Sequential redesign of a nanobody against a RelE/ParE family toxin

The target was a type II toxin-antitoxin system toxin of the RelE/ParE family from Mammaliicoccus sciuri, and the binder was a nanobody of 121 residues. Both the structures and the effects on binding described here were inferred by computation; none was observed in an experiment. Residues are numbered sequentially along each chain.

Target sequence: MRVYIEIVNKDLEKIRKSNSSTRNSVFGHISYLEGAGTEVRRPKADKVEKDIWELRPKKYRILYTYINNEAYLLVVFKKSGNKIPTKELELARKRLETLK

Starting nanobody sequence: QVQLQESGGGLEQPGGSLRLSCATSGVGFNIFDIGWYRQAPGKQRELVATFVLGVMKFYADFVEGRFTISRDNAKNTVYLQMNGLRPEDTAVYYCHANAVSRRNGETGEYWGQGTQVTVSS

Modelled complex:
């Protein structure tokens, strides 16, 4: 499945400069999504709400959506707890609406 | 397993050109980061150029536009075109990849055997 990363390019550039374990986990999860498509499984990915899914790499979370059998990364943020911060989820919803 | 096989190294004059090739195979794996490192005698291994997620290209500052990374997906091969070679480019060049297992999502790091590039002064 094609995965569009343009919305989060700046965040991925910063993560590229992080330590190799974190970097490989983040990019490895994006590559996992590309290979698995809609067949993603816990604990690597999970559904958050209607039309919003998450990838669960080390230290980060990536919110994304499926549109027309393609995936779009919406938000990348540093994990700070077990719950997605409200501001990140609101940003993901806003960005999703710009794609519809 | 991911396997990487390099070729194209050799002896060249300053200002000359070489093209390195890295043939890749990886049954059950997705390669998400692939490129080239080099190691000169007495120095630490350093990044030269890499493809990330098949689209993002990165070059080390010392490349200064002289090298170009490219790939041929039909041949599962990544290339490093090296132009404007300098004596300082003398090193062993390694193909390097990070890949994820399609089975369980675990990542791994893989290295080729290396190919010698020598630029005589």
């Amino acid at each position: 499945m094609r995965v569009y990363i343009e919305i989060v390019n700046k965040d991925l550039e910063k993560i590229r400069k992080s330590n190799s374990s974190t970097r490989n986990s983040v990019f490895g999860h994006i590559s996992y999504l590309e290979g698995a498509g809609t067949e993603v499984r816990r604990p690597k990915a999970d559904k958050v709400e209607k039309d919003i899914w998450e990838l669960r790499p080390k230290k980060y979370r990536i919110l994304y959506t499926y549109i027309n059998n393609e995936a779009y990364l919406l938000v990348v943020f540093k994990k700070s707890g077990n719950k997605i911060p409200t501001k990140e989820l609101e940003l993901a919803r806003k960005r999703l609406e710009t794609l519809k | 397993q991911v396997q990487l096989q390099e070729s194209g190294g050799g002896l060249e004059q300053p200002g000359g050109s070489l093209r390195l090739s890295c043939a890749t195979s990886g049954v059950g794996f997705n390669i998400f980061d692939i490129g080239w490192y080099r190691q000169a005698p007495g120095k630490q291994r350093e990044l030269v150029a890499t493809f990330v997620l098949g689209v993002m290209k990165f070059y080390a500052d010392f490349v200064e536009g002289r090298f170009t990374i490219s790939r041929d997906n039909a041949k599962n091969t990544v290339y490093l075109q090296m132009n404007g070679l300098r004596p300082e480019d003398t090193a062993v060049y390694y193909c390097h990849a990070n890949a994820v297992s399609r089975r369980n999502g675990e990542t791994g790091e893989y290295w080729g055997q290396g190919t010698q590039v020598t630029v005589s002064s």

In its modelled pose, the starting design sat mainly on helical parts of the target. F32 in CDR1 lay against target N24, F27, G28 and S31. From CDR2, V52, L53 and M56 gathered around target F27, L53 also met I30, and F58 covered R16. In CDR3, N98 hydrogen-bonded to N24, V100 rested on S31, and the backbone of G105 hydrogen-bonded to K44 in a target loop. Each design below altered the best one so far, called the parent.

The first design combined L53->R in CDR2 with G105->H in CDR3. L53 had contacted target F27 and I30, while G105 had held K44 through its backbone. Following L53->R and G105->H, the complex was predicted to show impaired binding, and the parent was kept. Neither new side chain could be placed reliably. A charged arginine probably suited the nonpolar surface of F27 and I30 poorly, although the two changes were not separated.

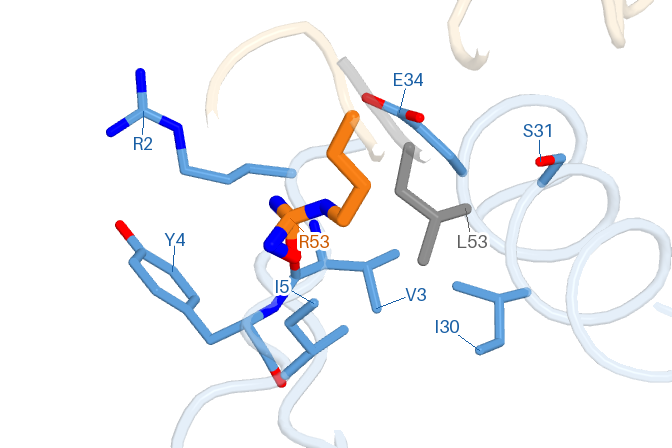
Close-up of L53->R, with the old side chain in gray, the new one in orange and target residues, including I5, I30 and E34, in blue. The close-ups each come from a single predicted structure, whose polar contacts are dashed; the description keeps to bonds found in a majority of the models.

The next design carried V52->L in CDR2, where the valine had lain against target F27. For the V52->L variant, the predicted affinity held steady, so the parent stayed in place. L52 kept F27 and added R16, and N30 gained a side-chain hydrogen bond to the backbone of S31. M56, however, moved from F27 to E13. The gains and the loss may roughly have cancelled.

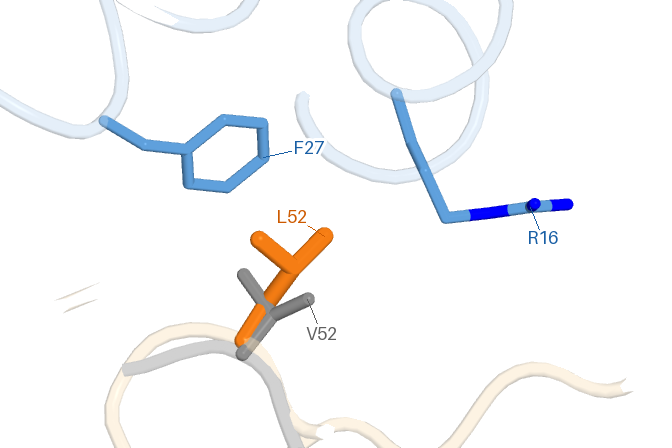
Close-up of V52->L with target residues R16 and F27.

V55->I, also in CDR2, enlarged a side chain that had made only slight contact with target I5. Against the parent, V55->I was predicted to leave a poorer binder, and it was not carried forward. The isoleucine had no dependable modelled position, so the contacts did not explain the decline.

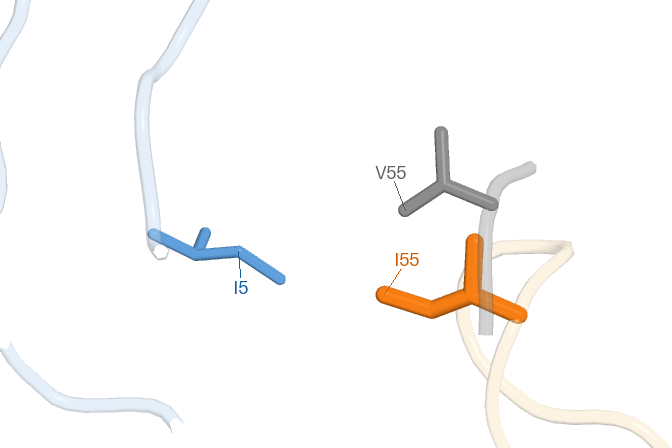
Close-up of V55->I with target residue I5.

Attention then passed to CDR3 and T107->L. T107 had only grazed target N24 and G28. It was T107->L that was being evaluated, and the resulting binder was predicted to be tighter than the parent, which it replaced. L107 still touched N24 and G28 only lightly, with S25 added. Elsewhere, R102 reached G35 and the hydrogen bond from G105 to K44 disappeared. A larger nonpolar side chain may have covered the helix better, but the contacts accounted for little of the gain.

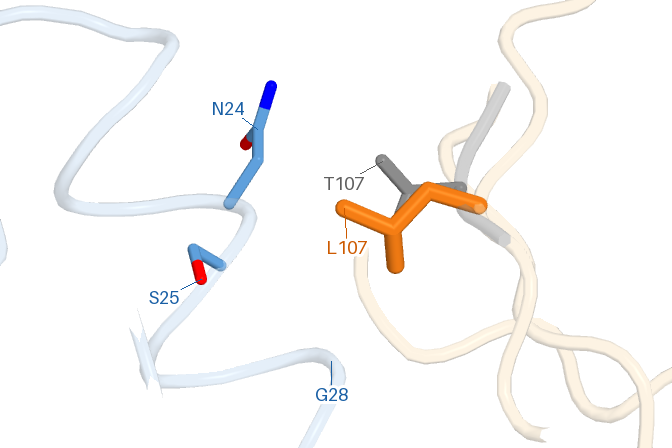
Close-up of T107->L with target residues N24, S25 and G28.

The following design paired V52->F with L107->G. V52 had rested on target F27, and L107 had lightly touched N24, S25 and G28. In this binder, V52->F and L107->G together were predicted to reduce binding greatly, and the parent was retained. Neither residue was placed with confidence. The bulk of phenylalanine and the loss of the leucine side chain were both plausible causes, which this pair could not tell apart.

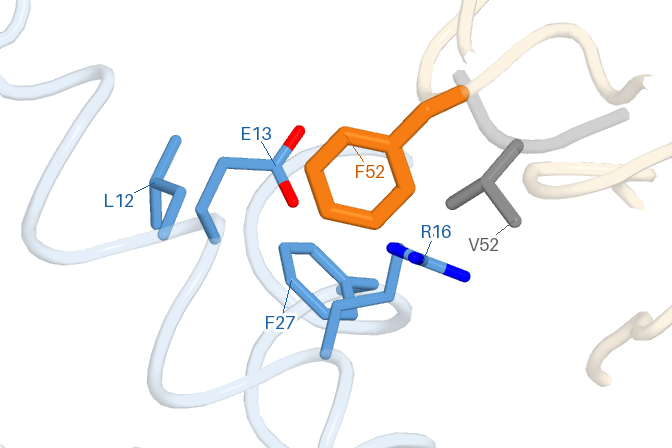
Close-up of V52->F with target residues L12, E13, R16 and F27.

V100->P was a single change in CDR3, at a valine that had contacted target S31 and Y32. Following V100->P, the complex was predicted to show severely impaired binding, and the parent stood. The proline's position was not modelled reliably. Proline restricts the backbone, so it may have disturbed the loop's shape.

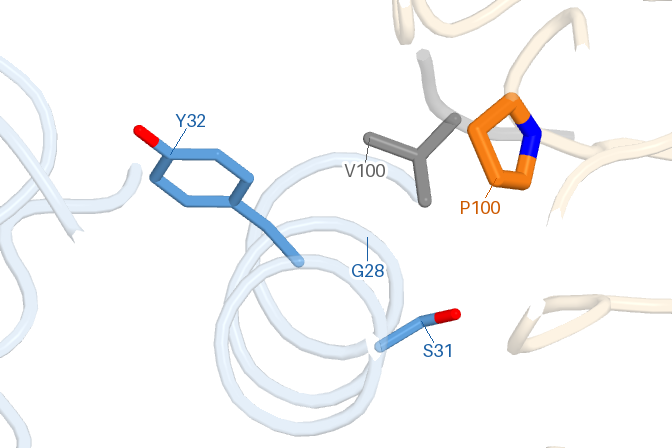
Close-up of V100->P, laid onto the earlier design's pose, with target residues G28, S31 and Y32.

Next came N30->S in CDR1 with L53->E in CDR2. N30 had brushed target S31, E34 and G35, while L53 had covered F27 and I30. For the N30->S and L53->E variant, the predicted affinity declined sharply, and the parent was unchanged. No trustworthy position emerged for either residue. As with arginine at 53, a charged side chain was probably a poor match for F27 and I30, though the share due to N30->S remained unknown.

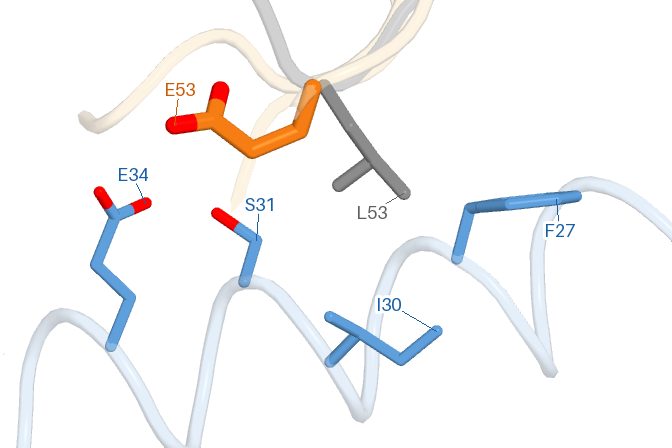
Close-up of L53->E with target residues F27, I30, S31 and E34.

Another pair joined D33->E in CDR1 to V52->I in CDR2. D33 had made slight contact with target N24, and V52 had lain on F27. Against the parent, D33->E and V52->I were predicted to leave a far better binder, which became the new parent. E33 formed a salt bridge with R23, I52 met both R16 and F27, and M56 shifted from F27 to L12 and E13. The new pairing of opposite charges was a likely contributor, but the two changes had not been tested apart.

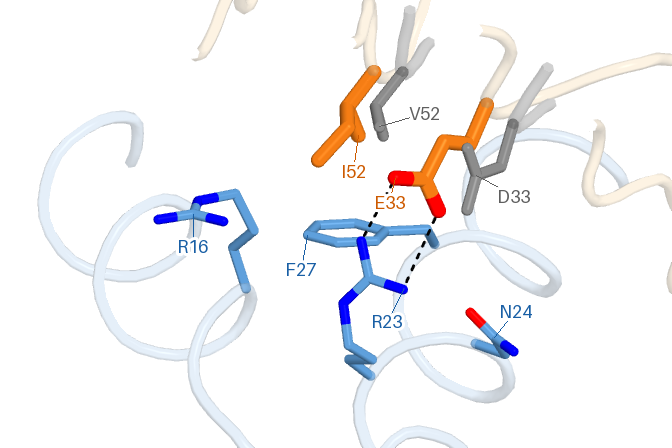
Close-up of V52->I and D33->E with target residues R16, R23, N24 and F27.

G105->Y and E106->D were then introduced together in CDR3. G105 had lightly touched target Y32 and K44; E106 had no lasting contact with the target. It was G105->Y with E106->D that was being evaluated, and the resulting binder was predicted to be looser than the parent, which was kept. Y105 settled against Y32 and K44, while D106 still lacked a steady contact. The added aromatic contact therefore did not explain the result.

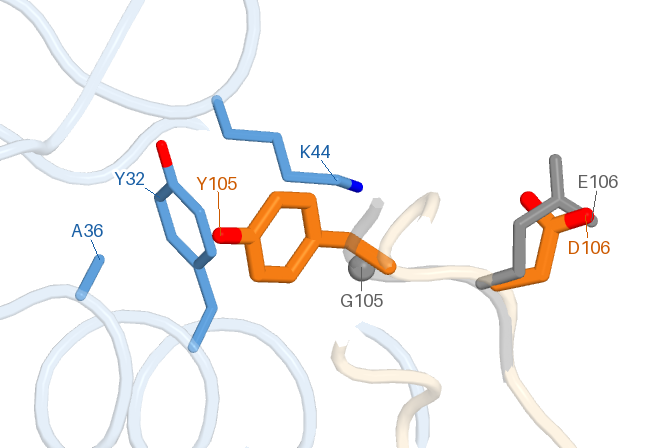
Close-up of G105->Y and E106->D with target residues Y32, A36 and K44.

The same parent was next given G105->Y alone, again replacing a glycine in light contact with target Y32 and K44. In this binder, G105->Y was predicted not to alter binding, and the parent remained. The tyrosine side chain hydrogen-bonded to H29 and to the backbone of S25, and also lay against G28, H29, Y32 and K44, but L53 lost F27. That loss may have offset the gains. Since tyrosine alone was neutral, the earlier decline appeared to depend on adding E106->D.

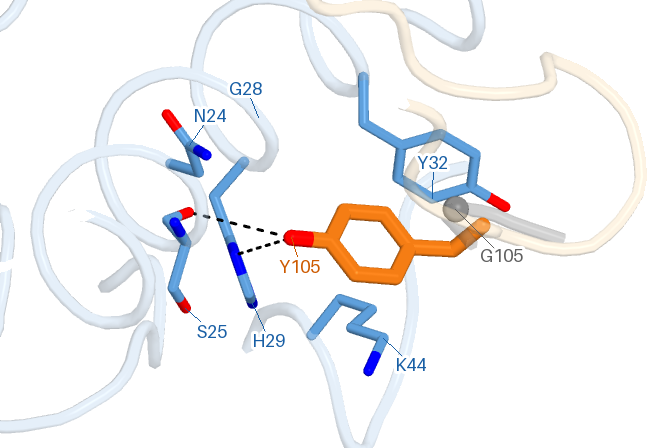
Close-up of G105->Y with target residues N24, S25, G28, H29, Y32 and K44.

N30->I in CDR1 was combined with G108->A in CDR3. The N30 side chain had hydrogen-bonded to the backbone of target S31, whereas G108 had no steady contact. Following N30->I and G108->A, the complex was predicted to show improved binding, and this design became the parent. I30 lay against S31, A108 still made no lasting contact, and M56 exchanged E13 for F27, while F32 lost S31. Greater nonpolar contact may have helped, but the effects of the two changes could not be divided.

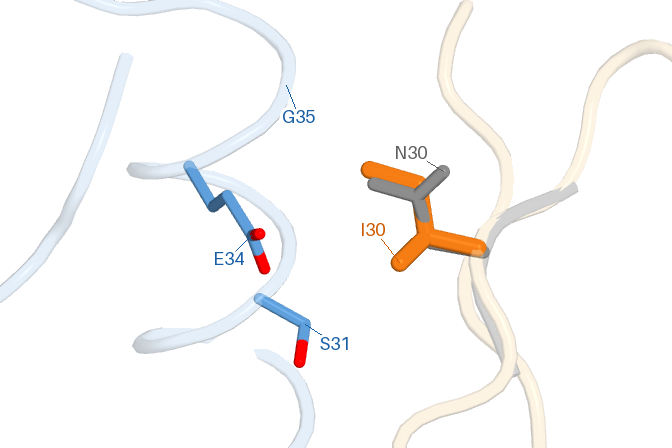
Close-up of N30->I with target residues S31, E34 and G35.

L53->M revisited the CDR2 leucine, which now touched target I5, F27 and I30. For the L53->M variant, the predicted affinity declined, and the parent was retained. M53 kept F27 and I30 but lost I5, and F32 regained S31. Methionine is also nonpolar, so the less complete contact, rather than polarity, was the likelier reason.

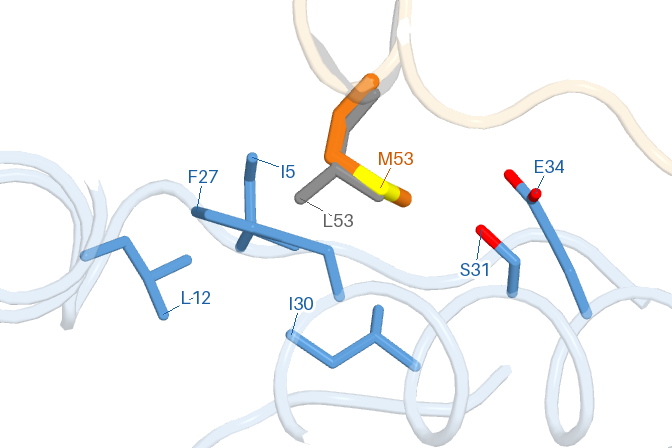
Close-up of L53->M with target residues I5, F27 and I30.

V55->L in CDR2 was tried with G105->N in CDR3. V55 had slightly touched target I5, and the G105 backbone had hydrogen-bonded to K44. Against the parent, V55->L and G105->N were predicted to leave a far poorer binder, and the parent was kept. L55 rested on I5, N105 lay against Y32 and K44, and M56 added E13, but V100 lost Y32. Extra bulk at 55 may have been unwelcome, as isoleucine had also fared worse there, though asparagine could have contributed.

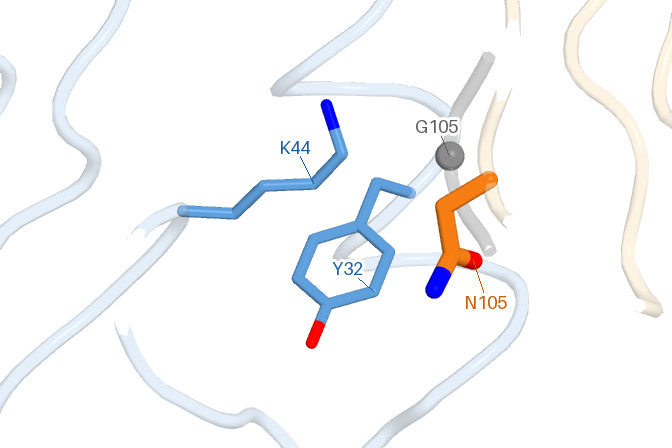
Close-up of G105->N with target residues Y32 and K44.

F58->Y in CDR2 accompanied R102->L in CDR3. F58 had covered target E13 and R16, and R102 had made light contact with Y32 and G35. It was F58->Y with R102->L that was being evaluated, and the resulting binder was predicted to be as tight as the parent, which stayed in place. Y58 kept R16 but not E13, L102 lay on G35, and I30 also gained G35 as V100 lost G28. These exchanges may have balanced.

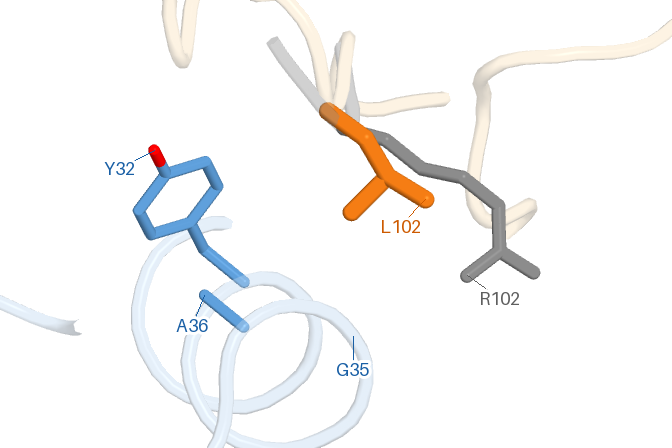
Close-up of R102->L with target residues Y32, G35 and A36.

L107->H changed the CDR3 leucine that lay against target N24. In this binder, L107->H was predicted not to alter binding, and the parent was not replaced. H107 preserved the N24 contact, R103 gained a backbone hydrogen bond to Y32, and M56 exchanged F27 for E13. Keeping a sizeable side chain beside N24 may have been enough.

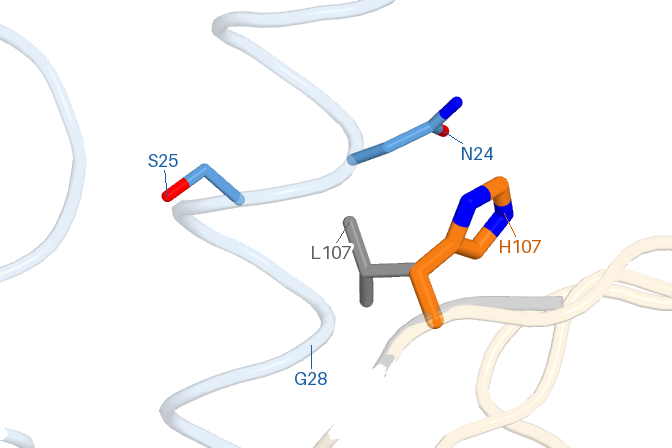
Close-up of L107->H with target residues N24, S25 and G28.

E33->D in CDR1 was joined by G105->Y in CDR3. E33 had formed the salt bridge with target R23, and the G105 backbone had hydrogen-bonded to K44. Following E33->D and G105->Y, the complex was predicted to show severely impaired binding, and the parent was retained. D33 had no steady contact; Y105 lay against Y32 and K44, F32 gained S31, M56 lost F27 and V100 lost Y32. The shorter acid's loss of the salt bridge was the likelier cause, since tyrosine alone had been neutral in an earlier parent.

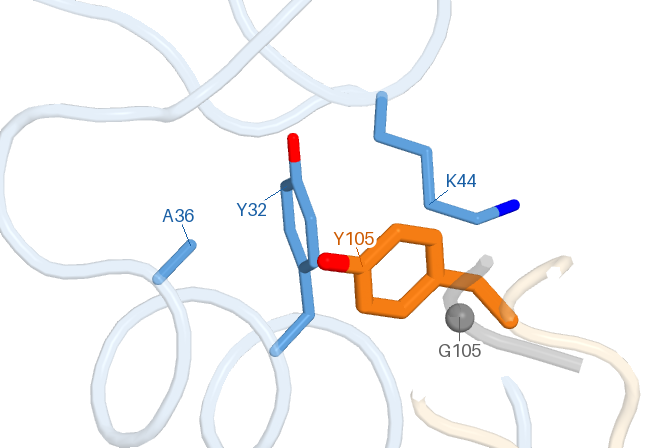
Close-up of G105->Y with target residues Y32, A36 and K44.

The best design was therefore the one that introduced N30->I and G108->A, which also carried T107->L, D33->E and V52->I. It was predicted to bind far better than the starting nanobody, with a confidently modelled interface.

Final nanobody sequence: QVQLQESGGGLEQPGGSLRLSCATSGVGFIIFEIGWYRQAPGKQRELVATFILGVMKFYADFVEGRFTISRDNAKNTVYLQMNGLRPEDTAVYYCHANAVSRRNGELAEYWGQGTQVTVSS

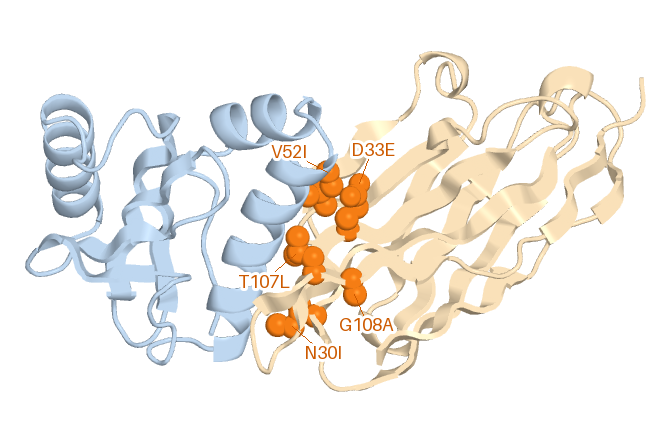
The whole final complex, with the target in pale blue, the binder in pale orange and the side chains that differ from the start as orange spheres.

Overall, the predictions favored a nonpolar CDR2 surface against this target, flanked by one well-placed acid. Binder position 53 should stay leucine, facing target I5, F27 and I30: methionine was worse alone, and both charged replacements failed in pairs. Position 52 suited a medium-sized aliphatic residue over R16 and F27, with isoleucine present in the best design but never tested alone. At 33, glutamate was favored for its salt bridge with R23; aspartate did not make it. Valine was the safest choice at 55, and valine rather than proline at 100, where it met G28, S31 and Y32. Position 107 gained from leucine over threonine and tolerated histidine beside N24, while glycine there was doubtful. Isoleucine at 30 was promising against S31, though its benefit was not separated from G108->A. At 105, glycine sufficed: tyrosine added contacts without a predicted gain. Contacts alone were thus a poor guide, and the paired changes would need testing singly before firmer lessons could be drawn.